# Substitutions in a nanobody against a CheY-like protein

The surface covered by the nanobody ran across helices, strands and connecting loops of a CheY-like chemotaxis protein from Verrucomicrobiaceae. On one side lay a helix rich in charged residues, and beside it a largely nonpolar stretch extended toward the C terminus.

Target sequence: MSDTPISAPSAHGGPLKVLVVDDGRSSADVLGLFFELEGHQVTVVYDGSSALEKVREVPPDLIVMDLNMPGLSGYETAGMIREMEGGGGIHLYALSGGLADVEGVKAREAGFDGFLPKPVVPDDLRALLAGLPV

Starting nanobody: QVQLQESGGGLVQAGGSLRLSCAVSGSVSSIYTVGWYRQAPGKQREFVASIISSGYTAYRDSVKGRFTISRDNAKNTVYLQMNSLKPEDTAVYYCNADRNEYWNPFSEDNYWGQGTQVTVSS

Predicted starting complex, target first:
């Protein structure tokens, strides 16, 4: 018997491949669980280098990524993703805990499609999921 | 409700200039960001430039130094001055506005114009 997702249906016809990137392990895992409960295929990683490796292995449909990470920042990681073949097609959302004016400008210039506050609220995530094409 | 009306598109030779206008009407006092995106045939829509309420601007790297975004608050209009145009700048240009300092193109706080065609001939 197949499990029916608990979440409301998304705008696409099936599950998305979602990559969550946050150096805060607990917050990354909680966000990953949210997307799993919404019926999506989720990978959780904790740094930019691991994110790049996963994108190369199995390009996701959606990446949700913290901006302030040690080593490769979210800004640097996003720029590198956008330089990959097919990277322009990945939906890339930034998570911000800092000053929205400053971080928002940098996020737009780094190639993010969206810019959300931390902590991320479920309604914002559901609105995001409902708007994504397959 | 917020409404966006683009104008100023057209055909121009490479090296030329155009100024796009985005007139913002409706609940204009609540708008935080106005920006420009573009979409060439068969390509993804891409960010071009934005200006936030405090005056900070952002630009796509490929247009920095050639394009300038500005705002006239008396007219509720945002401009994109496009200089040194190249054939690769050919696209439909869309005005976009957000009520929120955080932005999600699928939220109810995000608004799009109808687009204006820019064509740069070689």

Every structure here, like every gain or loss, is a computational estimate rather than a measurement. Residues are numbered sequentially along each chain, not by an antibody scheme.

In the starting model, the charged target helix presented Asp101, Val105, Arg108 and Glu109, mostly to the binder's CDR1, CDR2 and framework. CDR3 reached across target Tyr93 and Phe115 to Leu128 and Leu132. Each trial was built on and compared with the reference, meaning the best design so far, initially the starting nanobody.

## Trial 1: Y56S and E101R

Binder Tyr56 had rested against target Asp101 and Val105, while binder Glu101 had touched target Ala100, close to the like charge of Asp101. With serine and arginine in their places, computed binding went down sharply. No reliable bound arrangement emerged. Any relief of charge repulsion was apparently outweighed, although the two substitutions could not be judged separately.

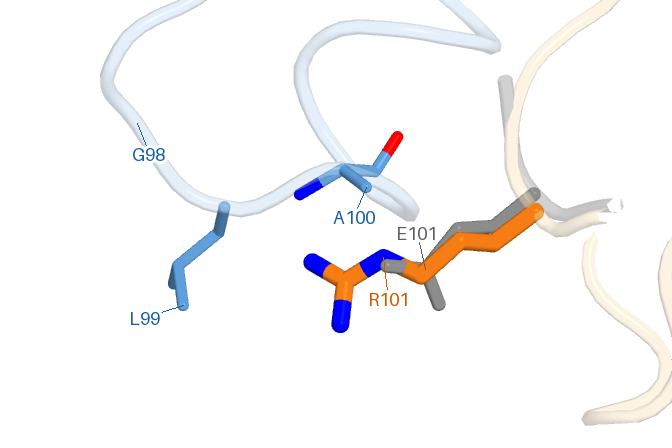
E101R overlaid on the reference pose near target Gly98, Leu99 and Ala100, with the old side chain gray, the new one orange and target residues blue. Here and below, any dashes link polar atoms that lie close in one sampled model; some don't hold up in repeat predictions, and the text doesn't count them.

## Trial 2: F106T

Threonine replaced binder Phe106, a CDR3 residue that had lain against target Leu128, Gly131 and Leu132. The substitution was predicted to destabilize the complex greatly, and the binder's placement became uncertain. A short, polar side chain probably could not cover this nonpolar patch as the ring had.

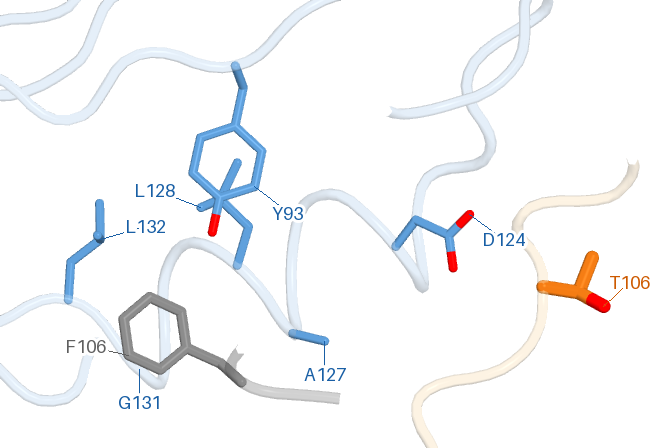
F106T overlaid on the reference pose near target Leu128, Gly131 and Leu132.

## Trial 3: Y102V and F106Y

Two CDR3 rings changed together. Binder Tyr102 had contacted target Ala100, Phe115, Leu116 and Pro117, and binder Phe106 had covered the patch around target Leu132. The variant was far inferior by the score and yielded no dependable contacts. Valine has much less reach than tyrosine, but this trial alone could not assign the loss to either substitution.

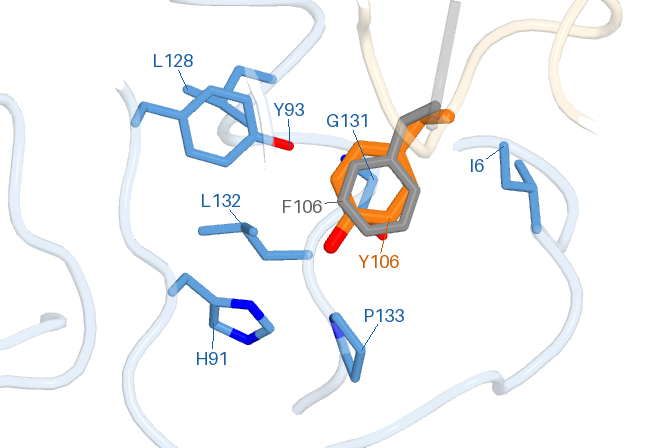
F106Y among target His91, Tyr93, Leu128, Gly131, Leu132 and Pro133.

## Trial 4: A58V, Y102L and F106I

Binder Ala58, next to target Val105 and Glu109, became valine. Binder Tyr102 and Phe106, which had faced the target around Phe115 and Leu132 respectively, became leucine and isoleucine. Together these were expected to hurt badly, and the starting design remained the reference. The complex was poorly defined, suggesting that nonpolar character could not make up for altered shape at one or more of these sites.

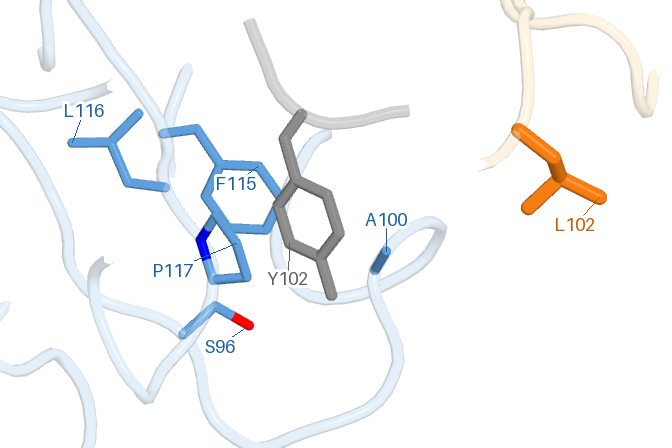
Y102L overlaid on the reference pose beside target Ala100, Phe115, Leu116 and Pro117.

## Trial 5: F106Y

This substitution added only a hydroxyl to binder Phe106, whose ring had touched target Leu128, Gly131 and Leu132. Computed binding went up, and F106Y was carried forward in the new reference.

Tyr106 kept target Gly131 and Leu132 and exchanged Leu128 for Pro133. Tyrosine plausibly preserved the flat packing surface while reaching farther along the target's terminal loop; no new hydrogen bond appeared. Since the trial 3 variant differed from this one only by Y102V, its loss could now be traced to that valine.

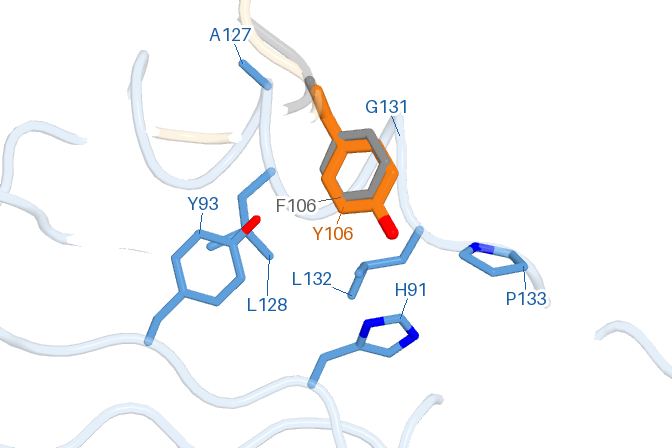
F106Y beside target Leu128, Gly131, Leu132 and Pro133.

## Trial 6: Y56E and N104T

In the reference, binder Tyr56 leaned on target Asp101, and binder Asn104 lay against target Tyr93 and hydrogen-bonded to it. Glutamate and threonine at these positions were predicted to destabilize the complex severely. The new contacts could not be established. Glutamate may have repelled Asp101, and threonine may have been too short to keep the hydrogen bond, but neither effect was isolated.

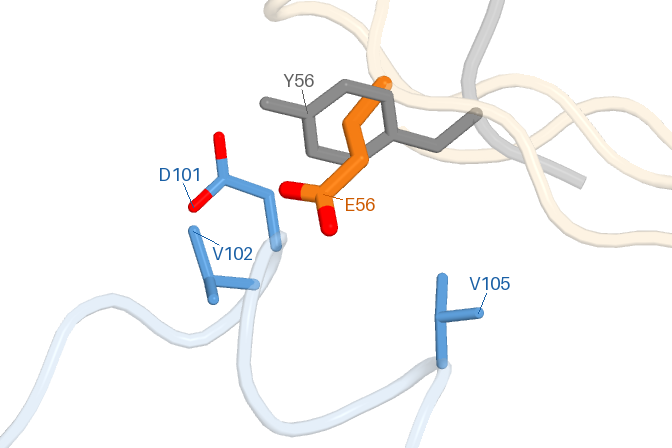
Y56E near target Asp101, Val102 and Val105.

## Trial 7: Y32N and Y102F

Binder Tyr32 in CDR1, a hydrogen-bond partner of target Asp101, became asparagine. Binder Tyr102, seated by target Ala100 and Phe115 through Pro117, lost its hydroxyl. Computed binding fell steeply, leaving no trustworthy model of the interface. Asparagine might have fallen short of Asp101, though the missing hydroxyl at binder position 102 could also have mattered.

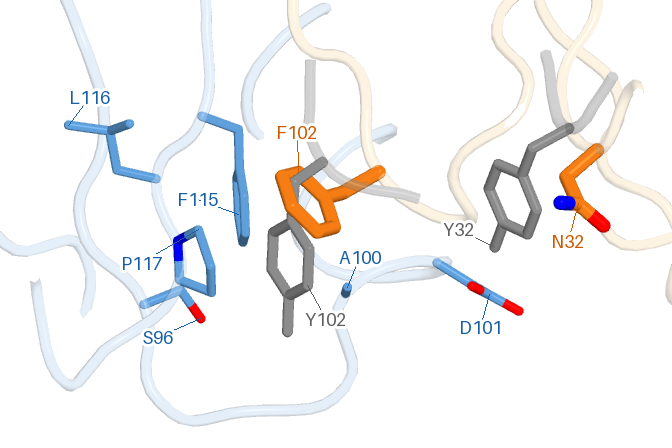
Y102F and Y32N with target Ala100, Asp101, Phe115, Leu116 and Pro117.

## Trial 8: Y102F, Y106F and S107T

Hydroxyls were removed from binder Tyr102, beside target Phe115, and binder Tyr106, beside target Gly131 through Pro133. Binder Ser107, which had no lasting target contact, became threonine. By the score, this combination was much inferior, and its bound position was unresolved. It undid the favorable substitution of trial 5, which probably explained part of the loss. Y102F had now appeared in two poor variants, but never alone.

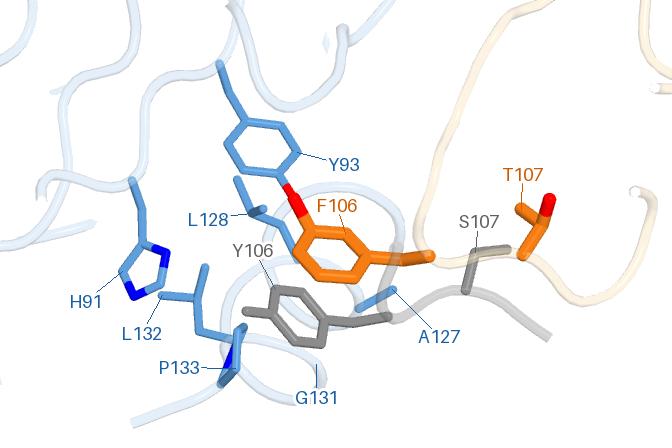
Y106F and S107T with target His91, Tyr93, Gly131, Leu132 and Pro133.

## Trial 9: Y32R

Arginine replaced binder Tyr32, offering a positive charge where the hydroxyl had bonded to target Asp101. This was expected to hurt greatly. With no convincing placement of the binder, there was no evidence of a salt bridge. The site may depend on a rigid ring holding a hydrogen-bond donor in position, which a flexible charged chain would not reproduce.

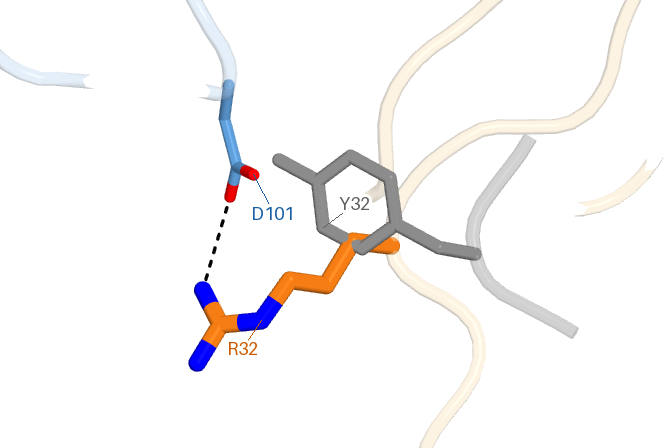
Y32R next to target Asp101.

## Trial 10: Y56W

Binder Tyr56, the CDR2 residue resting on target Asp101, was enlarged to tryptophan. Computed binding dropped far below that of the reference, and the interface could not be modelled with confidence. The wider double ring may have been difficult to accommodate against the target helix.

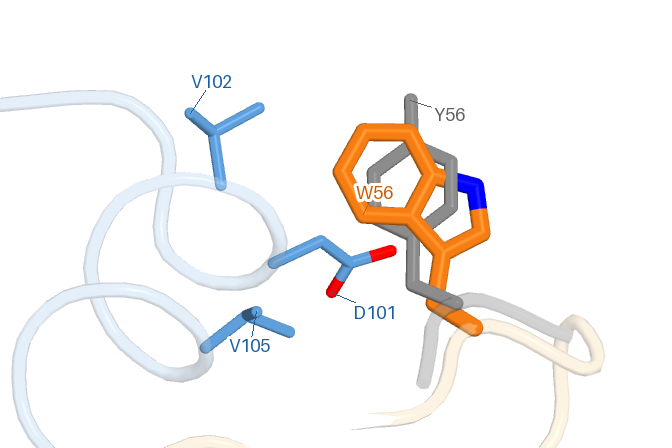
Y56W beside target Asp101, Val102 and Val105.

## Trial 11: A58V

The methyl group of binder Ala58 had sat against target Val105 and Glu109. Valine, this time alone, was predicted to destabilize the complex strongly. No dependable contacts could be read, but crowding was a likely cause. Neighboring binder Tyr59 used its backbone to hydrogen-bond to target Glu109, an approach so close that it may have left little room for branching.

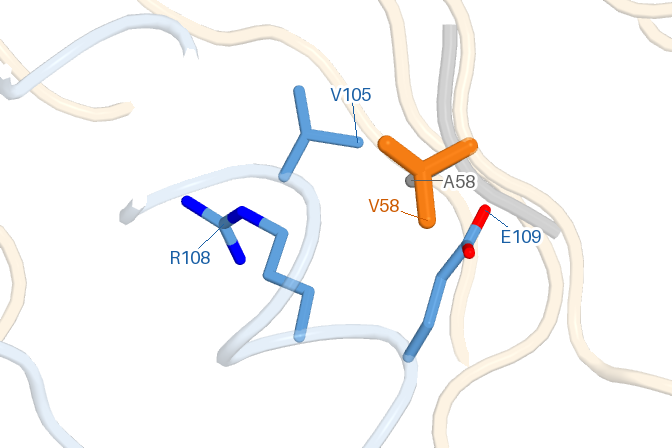
A58V overlaid on the reference pose against target Val105, Arg108 and Glu109.

## Trial 12: S53R, Y56G and E101P

Binder Ser53 had made no persistent target contact, whereas binder Tyr56 and Glu101 had touched target Asp101 and Ala100, respectively. The variant with arginine, glycine and proline was far inferior by the score, and the F106Y design remained the reference. Its docking was uncertain. Glycine might have removed useful packing and loosened CDR2, but the three effects were inseparable.

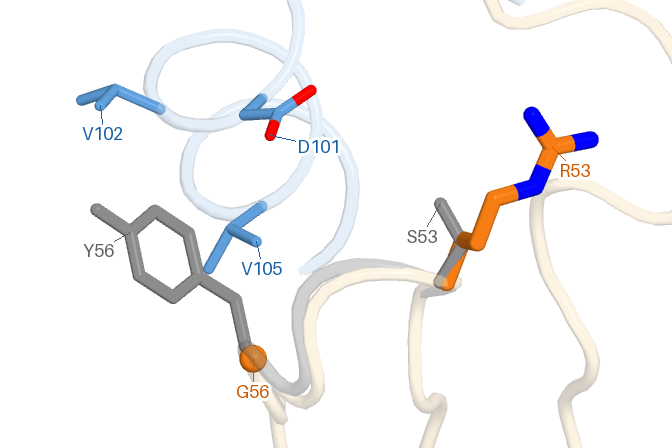
Y56G and S53R overlaid on the reference pose near target Asp101, Val102 and Val105.

## Trial 13: S54Y and Y102D

Binder Ser54 had hydrogen-bonded to target Asp101, and binder Tyr102 had covered target Ala100, Phe115, Leu116 and Pro117. Changing them to tyrosine and aspartate was expected to hurt severely. No clear binding mode resulted. Burying a carboxylate against nonpolar residues is usually costly, and the added bulk at binder position 54 could have contributed too.

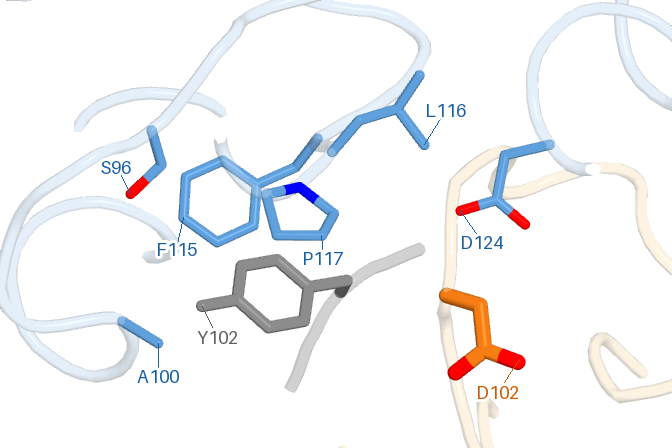
Y102D overlaid on the reference pose among target Ala100, Phe115, Leu116 and Pro117.

## Trial 14: T33E, E101P and E108P

Binder Thr33 had only grazed target Arg108, binder Glu101 had rested on target Ala100, and binder Glu108 had no regular partner on the target. Glutamate at the first site and proline at the other two were predicted to stabilize the complex. All three substitutions entered the reference.

Binder Glu33 formed a salt bridge with target Arg108. Binder Pro101 brushed target Ala100 and Phe115, while binder Pro108 made no sustained contact. Elsewhere, binder Tyr32 gained packing against target Asp101 and binder Ala58 against target Arg108, although binder Tyr106 lost target Leu132. The new charge pair was the most visible explanation, but the prolines might also have stiffened CDR3, and one removed a negative charge near target Asp101. None could be credited alone.

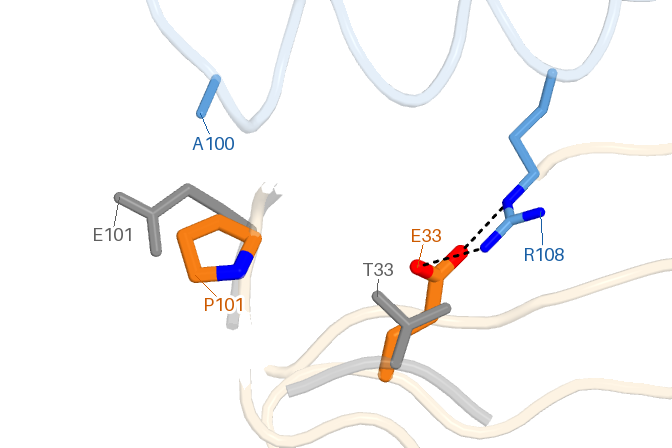
E101P and T33E with target Ala100 and Arg108.

## Trial 15: Y32G

Glycine removed the side chain of binder Tyr32, which now both lay against target Asp101 and hydrogen-bonded to it. Computed binding went down by a wide margin, and the model gave no reliable orientation. Together with the asparagine and arginine variants, this suggested a need for tyrosine's ring, its hydroxyl or both.

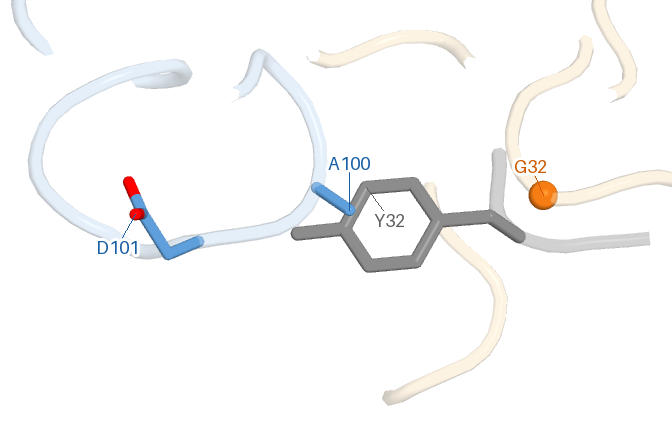
Y32G near target Ala100 and Asp101.

## Trial 16: Y56K and D98N

Binder Tyr56, touching target Asp101 and Val105, became lysine. Binder Asp98 became asparagine; it had formed a salt bridge with target Arg108 at the start but had no consistent contact in this reference. The pair was superior by the score, and both substitutions were kept.

Binder Lys56 lay against target Val105, and binder Asn98 lightly touched target Arg108. Binder Tyr106 regained target Leu132, while binder Ser54 lost its hydrogen bond to target Asp101. These contacts did not clearly explain the gain. Both substitutions made the binder more positive, which may have suited the acidic residues of the target helix, although lysine formed no salt bridge.

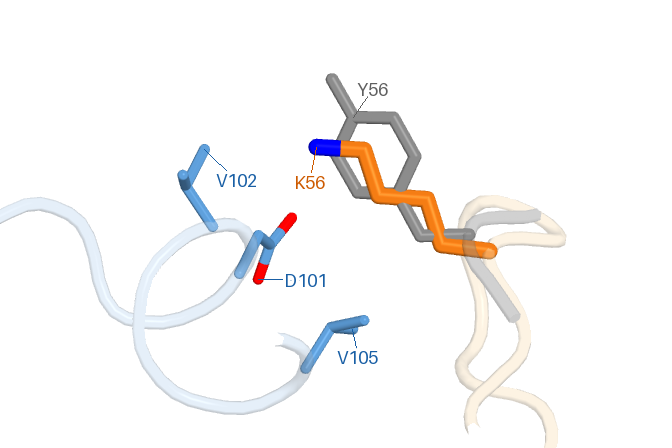
Y56K alongside target Asp101, Val102 and Val105.

## Trial 17: N104G

Binder Asn104, which had met target Tyr93 through both packing and a hydrogen bond, was reduced to glycine. This was predicted to destabilize the complex greatly, so the reference was retained.

Binder Gly104 only skimmed target Tyr93, Asp113 and Gly114. Adjacent binder Trp103 left target Ala107 and Arg108 and picked up Leu116 and Asp124. Binder Ala58 also lost target Arg108, while binder Ile52 gained target Val105. The asparagine thus seemed to help position the neighboring tryptophan as well as make contacts of its own.

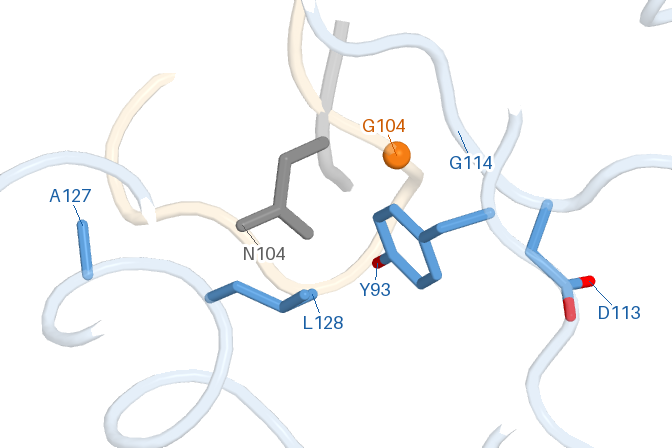
N104G near target Tyr93, Asp113 and Gly114.

## The design with T33E, Y56K, D98N, E101P, F106Y and E108P

The best design was that of trial 16, which included the substitutions from trials 5 and 14. It was far superior to the start by the score, and its interface was predicted with confidence.

Final nanobody: QVQLQESGGGLVQAGGSLRLSCAVSGSVSSIYEVGWYRQAPGKQREFVASIISSGKTAYRDSVKGRFTISRDNAKNTVYLQMNSLKPEDTAVYYCNANRNPYWNPYSPDNYWGQGTQVTVSS

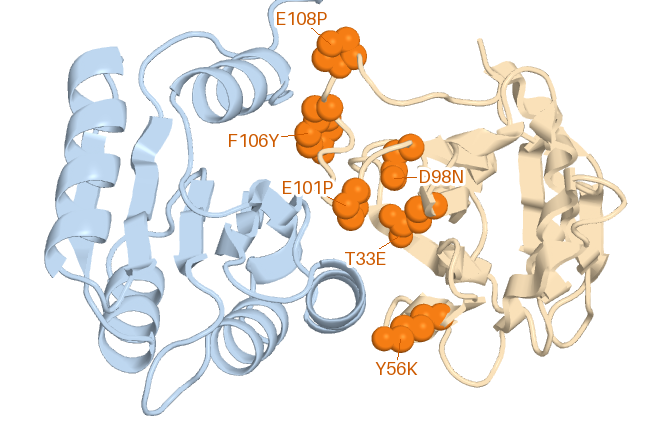
The whole final complex, with the target pale blue, the binder pale orange and side chains that differ from the start as orange spheres.

## What this target wants from a binder

Along the charged helix, the predictions favored tyrosine at binder position 32, bonded to target Asp101, and a small alanine at binder position 58. In the final model, target Arg108 met binder Glu33 through a salt bridge, Tyr37 through a hydrogen bond and Phe47 through packing. Target Glu109 paired with binder Lys64 and the backbone of binder Tyr59. Binder Glu33 was favored together with Pro101 and Pro108, and Lys56 together with Asn98, so their individual worth remained open.

Across the strands and terminal patch, the predictions favored an aromatic CDR3. Binder Tyr102 covered target Ala100 and Phe115 through Pro117, and binder Tyr106 reached target His91 and Gly131 through Pro133. Between them, binder Asn104 hydrogen-bonded to target Tyr93, and binder Trp103 packed broadly and paired its backbone with that of target Phe115. Trp103 and the framework residues were never varied, so their importance rested on modelled contacts alone.

The predictions argued against arginine or glycine at binder position 32, tryptophan at 56, valine at 58 or 102, glycine at 104 and threonine at 106. Overall, they favored keeping the close-fitting rings and the asparagine, leaving the tight spot small, and adjusting charge around that core.